Target, nitrogen regulatory protein P-II from Nitrospirota: MQMLMIVFRSSLKERVDELLRDCDVRQFTEINEAVGQGQSGPAEGAQFYPGTNTIVLVALDDAHVEKVAQAVQAWCRQVEDHPGWQRPSIRVFAFPCTQIA

Starting minibinder, 94 residues: HPPPKRVTIFVYQLGPGRFYLEIVRDGGLRDIEVDLPGAPPIEPNVDDDDPAVPPVEVAANPVLRELARAALRAIGLEGDDNVRVKVKVQRVRR

The site consists largely of target loops, which carry S11 and L12, E33, the stretch from F48 to T52, and W85. Target R9 lies on a strand and E14 on a helix. The binder meets this surface mainly with its strands and its C-terminal tail.

All structures and binding effects here come from computation, with nothing measured in the laboratory. Each mutant is compared with the parent sequence, meaning the best design up to that point.

## Mutant 1

What does R93K do in the binder's tail?

Result: The predicted effect is neutral, and the parent sequence stays. Lysine keeps the salt bridge to target E33 and rests against T52 instead of E33, so either positive side chain seems to serve.

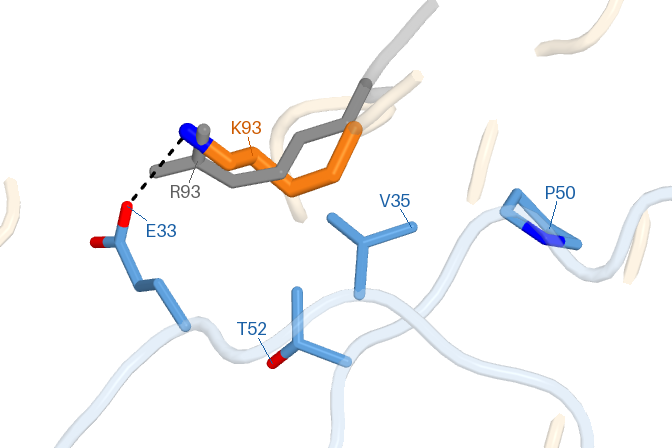
R93K, with the old side chain in gray, the new one in orange, and target E33, V35, P50 and T52 in blue. Only one of the repeated predictions is pictured each time, with dashes for its possible hydrogen bonds; the text follows the consensus of the predictions, so the two can differ.

## Mutant 2

What follows when G27V adds a side chain to a binder loop?

Result: The mutation is computed to be favorable and is carried forward. Glycine only grazes the target, whereas valine packs against target H82 and W85, and the backbone of binder D26 gains a hydrogen bond to target W75. Covering the rings or shifting the loop may account for the gain.

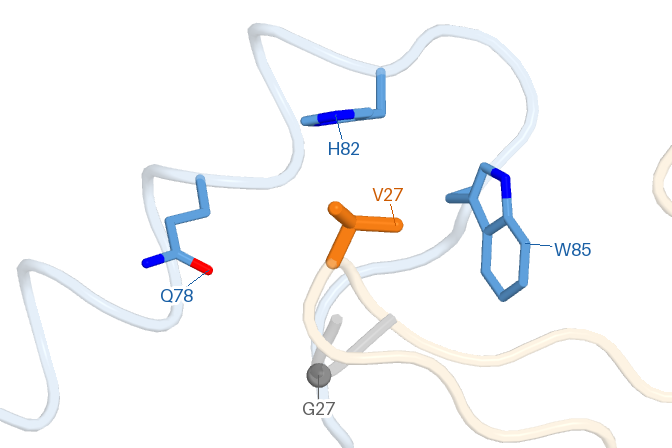
G27V near target Q78, H82 and W85, with the old binder overlaid on the new pose.

## Mutant 3

How does Y20F, which removes a hydroxyl from the binder's second strand, fare?

Result: The modelled interaction gets stronger, and F20 joins the parent sequence. Both rings lie against target Y49 and P50. This largely nonpolar patch may suit phenylalanine better, though the unchanged contacts do not establish why.

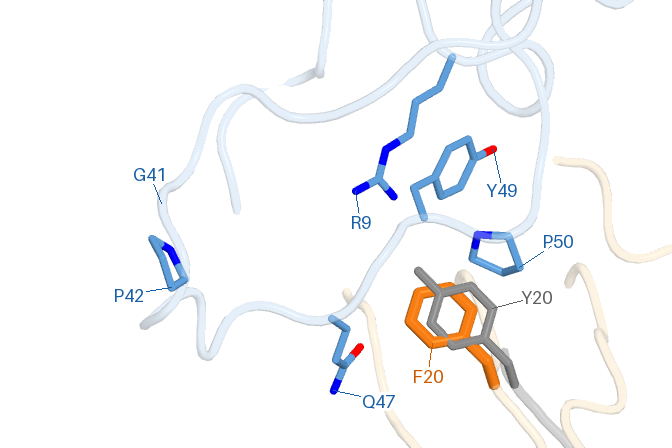
Y20F beside target R9, P42, Y49 and P50.

## Mutant 4

With F20 in place, what does the reversal V27G do?

Result: Predicted binding is about the same, so V27 stays. Contact with target H82 and W85 is lost at this position, but the glycine backbone hydrogen-bonds to W75, which may compensate. Valine's earlier advantage appears to depend on context.

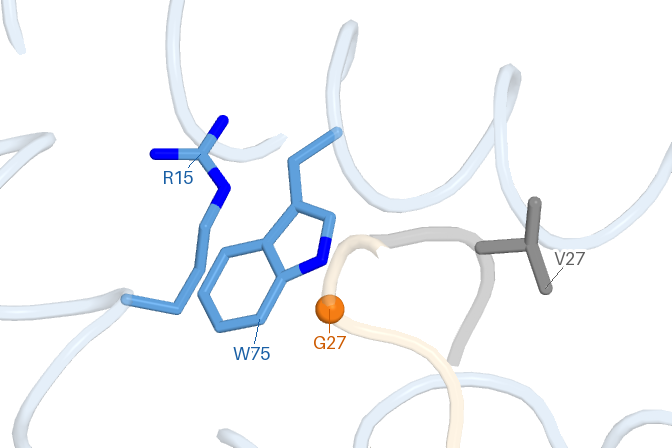
V27G near target R15 and W75, with the old binder overlaid on the new pose.

## Mutant 5

How does F10L+E22Q+V27A, spanning two binder strands and a loop, affect the complex?

Result: It is predicted to destabilize the complex greatly and is dropped. L10 still touches target S11. Q22 hydrogen-bonds to target R9 and S11 but loses the salt bridge to R9 and the contacts with Y49, while A27 no longer packs against target H82 and W85. Binder K86 also loses its salt bridge to target E14. No single mutation can be blamed.

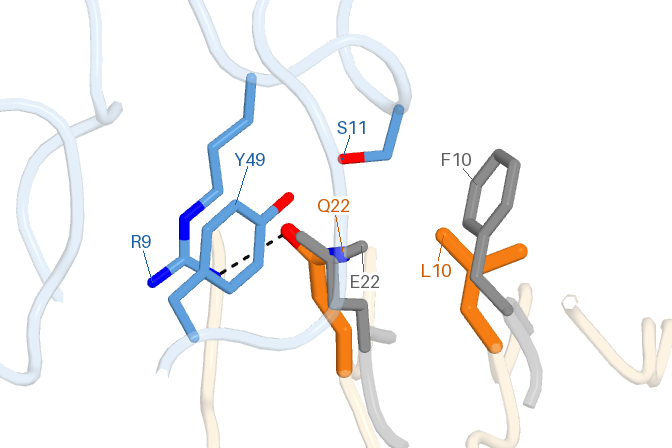
F10L+E22Q with target R9, S11 and Y49.

## Mutant 6

Does V56E, placing a charge in a binder loop, matter?

Result: The computed interaction hardly changes, and the mutation is not kept. Neither side chain makes lasting contact with the target.

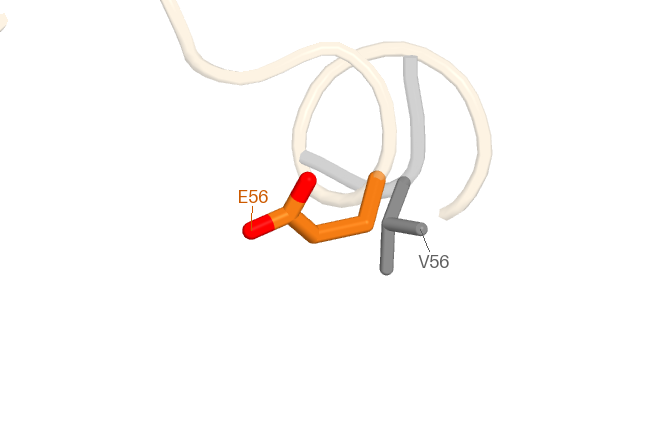
V56E, with no target residue near enough to show.

## Mutant 7

What happens when Y12F removes a hydroxyl from the binder's first strand?

Result: The mutation is computed to be neutral, so Y12 remains. Either ring covers target P50 and G51, suggesting that the hydroxyl adds little.

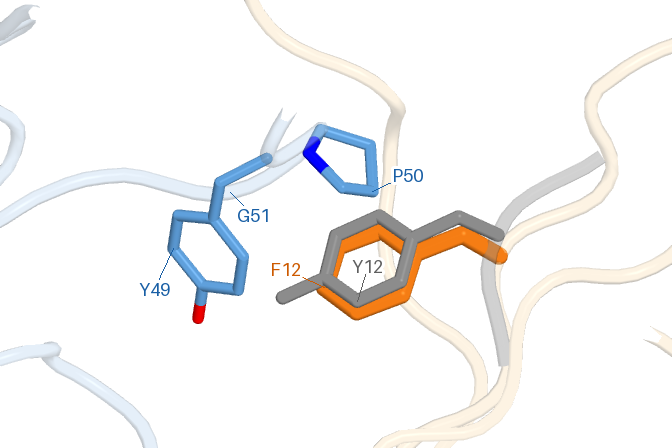
Y12F beside target Y49, P50 and G51.

## Mutant 8

What is the effect of V24S on the binder's second strand?

Result: The predicted effect is negative, and valine stays. Valine leans on target L12, whereas serine finds no stable partner, and binder L29 also loses contact with target P88. A small polar group is probably a poor match for the target's leucine.

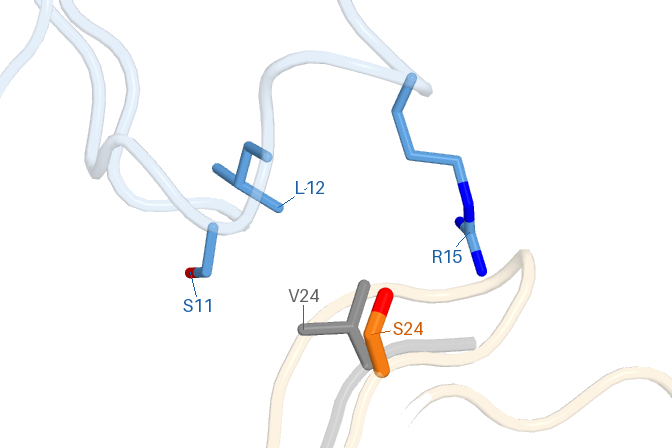
V24S with target S11, L12 and R15.

## Mutant 9

How does R94F, at the binder's C terminus, compare?

Result: Modelled binding holds level, and R94 is retained. Arginine has no persistent contact in this parent sequence, and phenylalanine only brushes target V35, F48 and Y49, apparently burying too little surface to help.

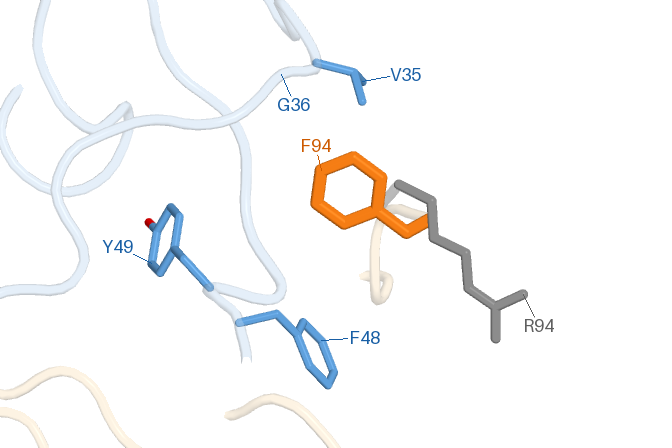
R94F near target V35, F48 and Y49.

## Mutant 10

What does L29V do on the binder's third strand?

Result: It is predicted to leave stability much as it is, and L29 stays. Valine gives up leucine's packing against target L12, P88 and S89 but keeps the main-chain hydrogen bond with Q86. That bond may matter more than the side chain's reach.

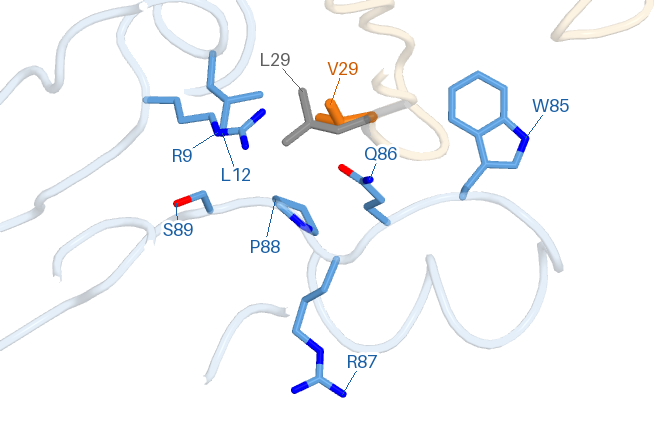
L29V among target L12, Q86, P88 and S89.

## Mutant 11

What comes of V27G+G28M+K86R, which alters the entry to the binder's third strand and a position on its fourth?

Result: The combination is predicted to stabilize the complex and becomes the parent sequence. G28 scarcely reaches the target, but M28 packs against target V79, H82 and W85, a patch suited to a long, flexible, nonpolar side chain. The G27 backbone hydrogen-bonds to target W75, binder R86 preserves the salt bridge to target E14, and binder D31 gains contacts with target Q86. Since V27G alone is neutral, methionine is a plausible source of the gain, but no mutant separates it from K86R or from the glycine beside it.

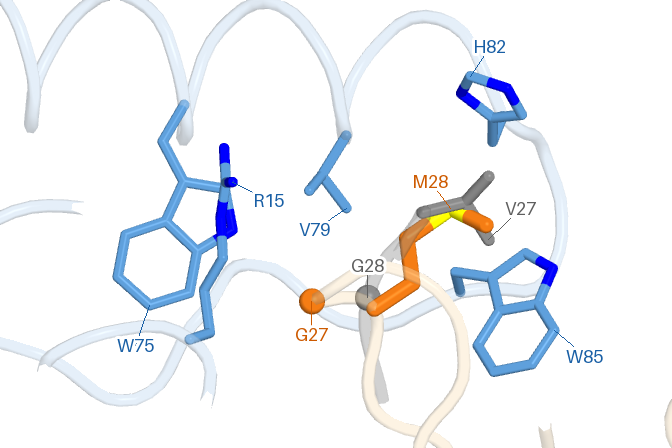
V27G+G28M with target W75, V79, H82 and W85, the old binder overlaid on the new pose.

## Mutant 12

How does L29N+R30N+V92F, in the binder's third strand and tail, fare?

Result: The modelled interaction gets weaker, and the mutations are set aside. N29 keeps the main-chain bond with target Q86 but loses packing against R9. N30 retains arginine's contacts with target G84 and W85, and F92 reaches target F48 as well as P50. Elsewhere, binder D31 parts from target Q86, and binder R93 loses its salt bridge to target E33. The losses may outweigh the new contacts, though each mutation's share is unknown.

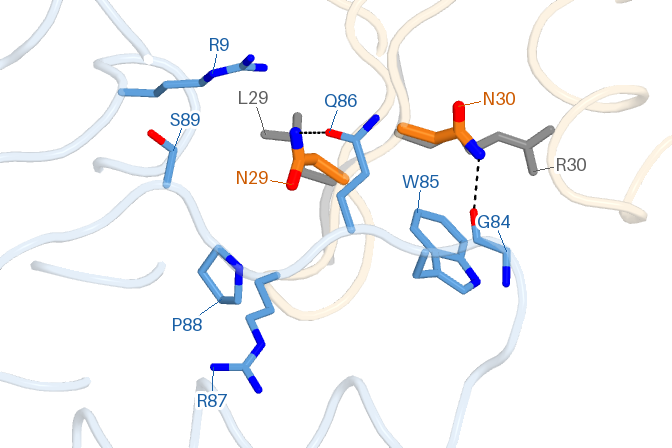
L29N+R30N near target R9, G84, W85 and Q86.

## Mutant 13

What if D31W puts a large aromatic ring on the binder's third strand?

Result: This is computed to be unfavorable, so D31 stays. Tryptophan touches target G41, P42, Y49 and Q86 and hydrogen-bonds to Y49, but the salt bridge to R9 and the backbone hydrogen bond to Q86 disappear. Broader packing seems not to repay those polar interactions.

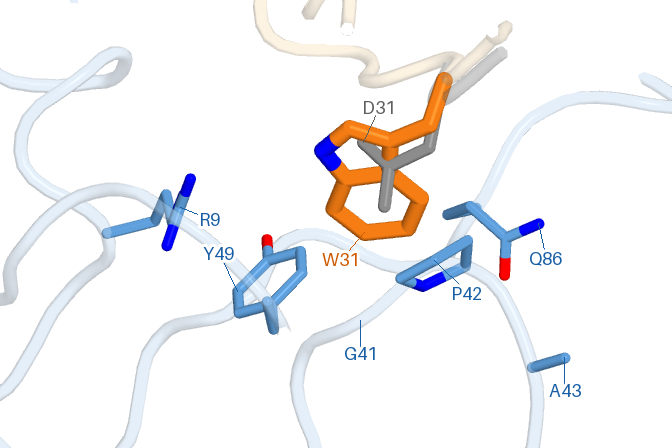
D31W among target R9, G41, P42, Y49 and Q86.

## Mutant 14

What does L29K+D31E+I75Q do across the binder's third strand and helix?

Result: The predicted effect is strongly negative, and the parent sequence stands. K29 brings a positive charge near target R9, where leucine packs in the parent sequence. E31 lacks aspartate's salt bridge to R9, and binder E22 loses its own, while Q75 still contacts target W85. Disrupted charge pairing around R9 is a likely cause, although these mutations are not tested separately.

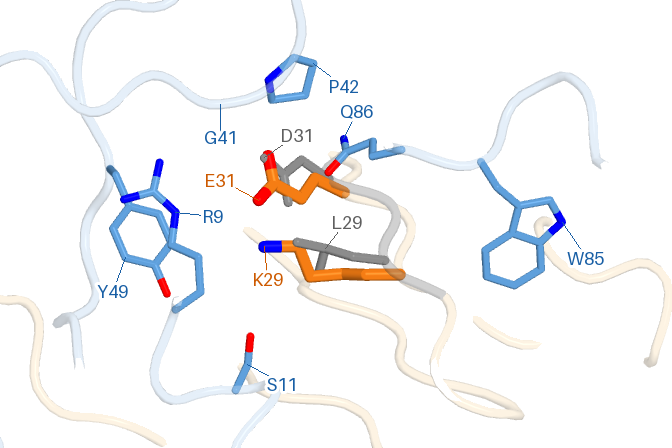
L29K+D31E with target R9, Y49, W85 and Q86.

## Mutant 15

How does the complex respond to E22K, a charge reversal on the binder's second strand?

Result: The modelled interaction gets much weaker, and E22 is kept. Glutamate forms a salt bridge with target R9 and hydrogen bonds with S11 and Y49. Lysine loses these, though it still lies against Y49 and bonds to the backbone of target P50. Binder D31 also loses its bridge to R9, supporting the inference that this arginine needs acidic neighbors.

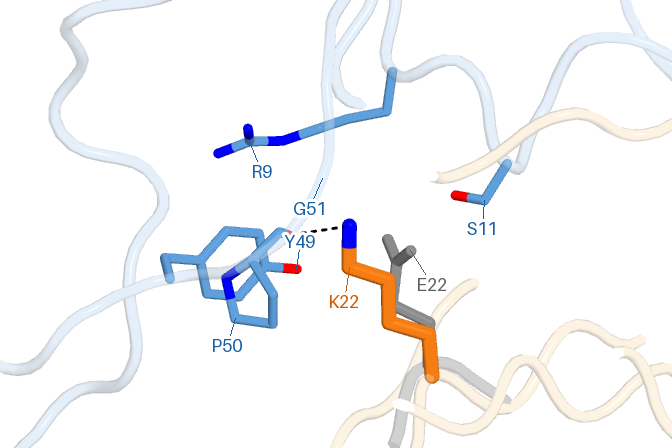
E22K beside target R9, S11, Y49 and P50.

## Mutant 16

What does V24Y, enlarging a side chain on the binder's second strand, do?

Result: It is predicted to destabilize the complex and is not adopted. In this parent sequence valine touches target S11 and L12 only lightly. Tyrosine packs against both and hydrogen-bonds to S11, but binder L29 loses contact with target R9. The contacts alone do not explain the outcome, though together with V24S it suggests a preference for a compact nonpolar residue.

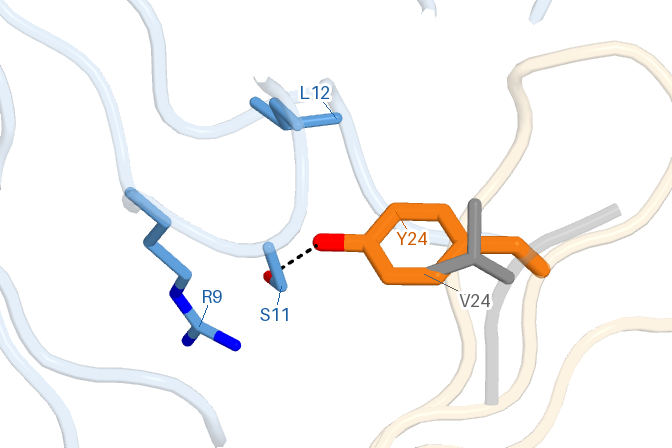
V24Y with target R9, S11 and L12.

## The resulting design

The best design overall differs from the start by Y20F+G28M+K86R, with position 27 back to glycine. Its modelled interaction is much stronger than that of the starting binder, and its interface is predicted with confidence.

Final sequence: HPPPKRVTIFVYQLGPGRFFLEIVRDGMLRDIEVDLPGAPPIEPNVDDDDPAVPPVEVAANPVLRELARAALRAIGLEGDDNVRVRVKVQRVRR

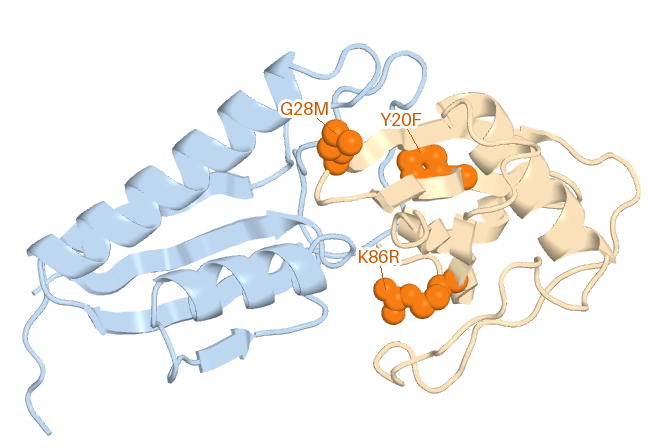
The whole final complex, with the target in pale blue, the binder in pale orange and the side chains that differ from the start as orange spheres.

Above all, the predictions favor acidic binder residues around target R9: glutamate at 22 and aspartate at 31. They favor aromatic rings against target P50, with phenylalanine at binder position 20 and either tyrosine or phenylalanine at 12, and a compact nonpolar residue such as valine at 24. Binder M28, lying against target V79, H82 and W85, is favored in combination with G27 and R86. The favored interface also retains a main-chain bond from binder position 29 to target Q86, and positive side chains at binder 86 and 93 opposite target E14 and E33.

The predictions argue against positive charge beside target R9, against serine or tyrosine at binder position 24, and against trading the salt bridge of binder D31 for aromatic bulk.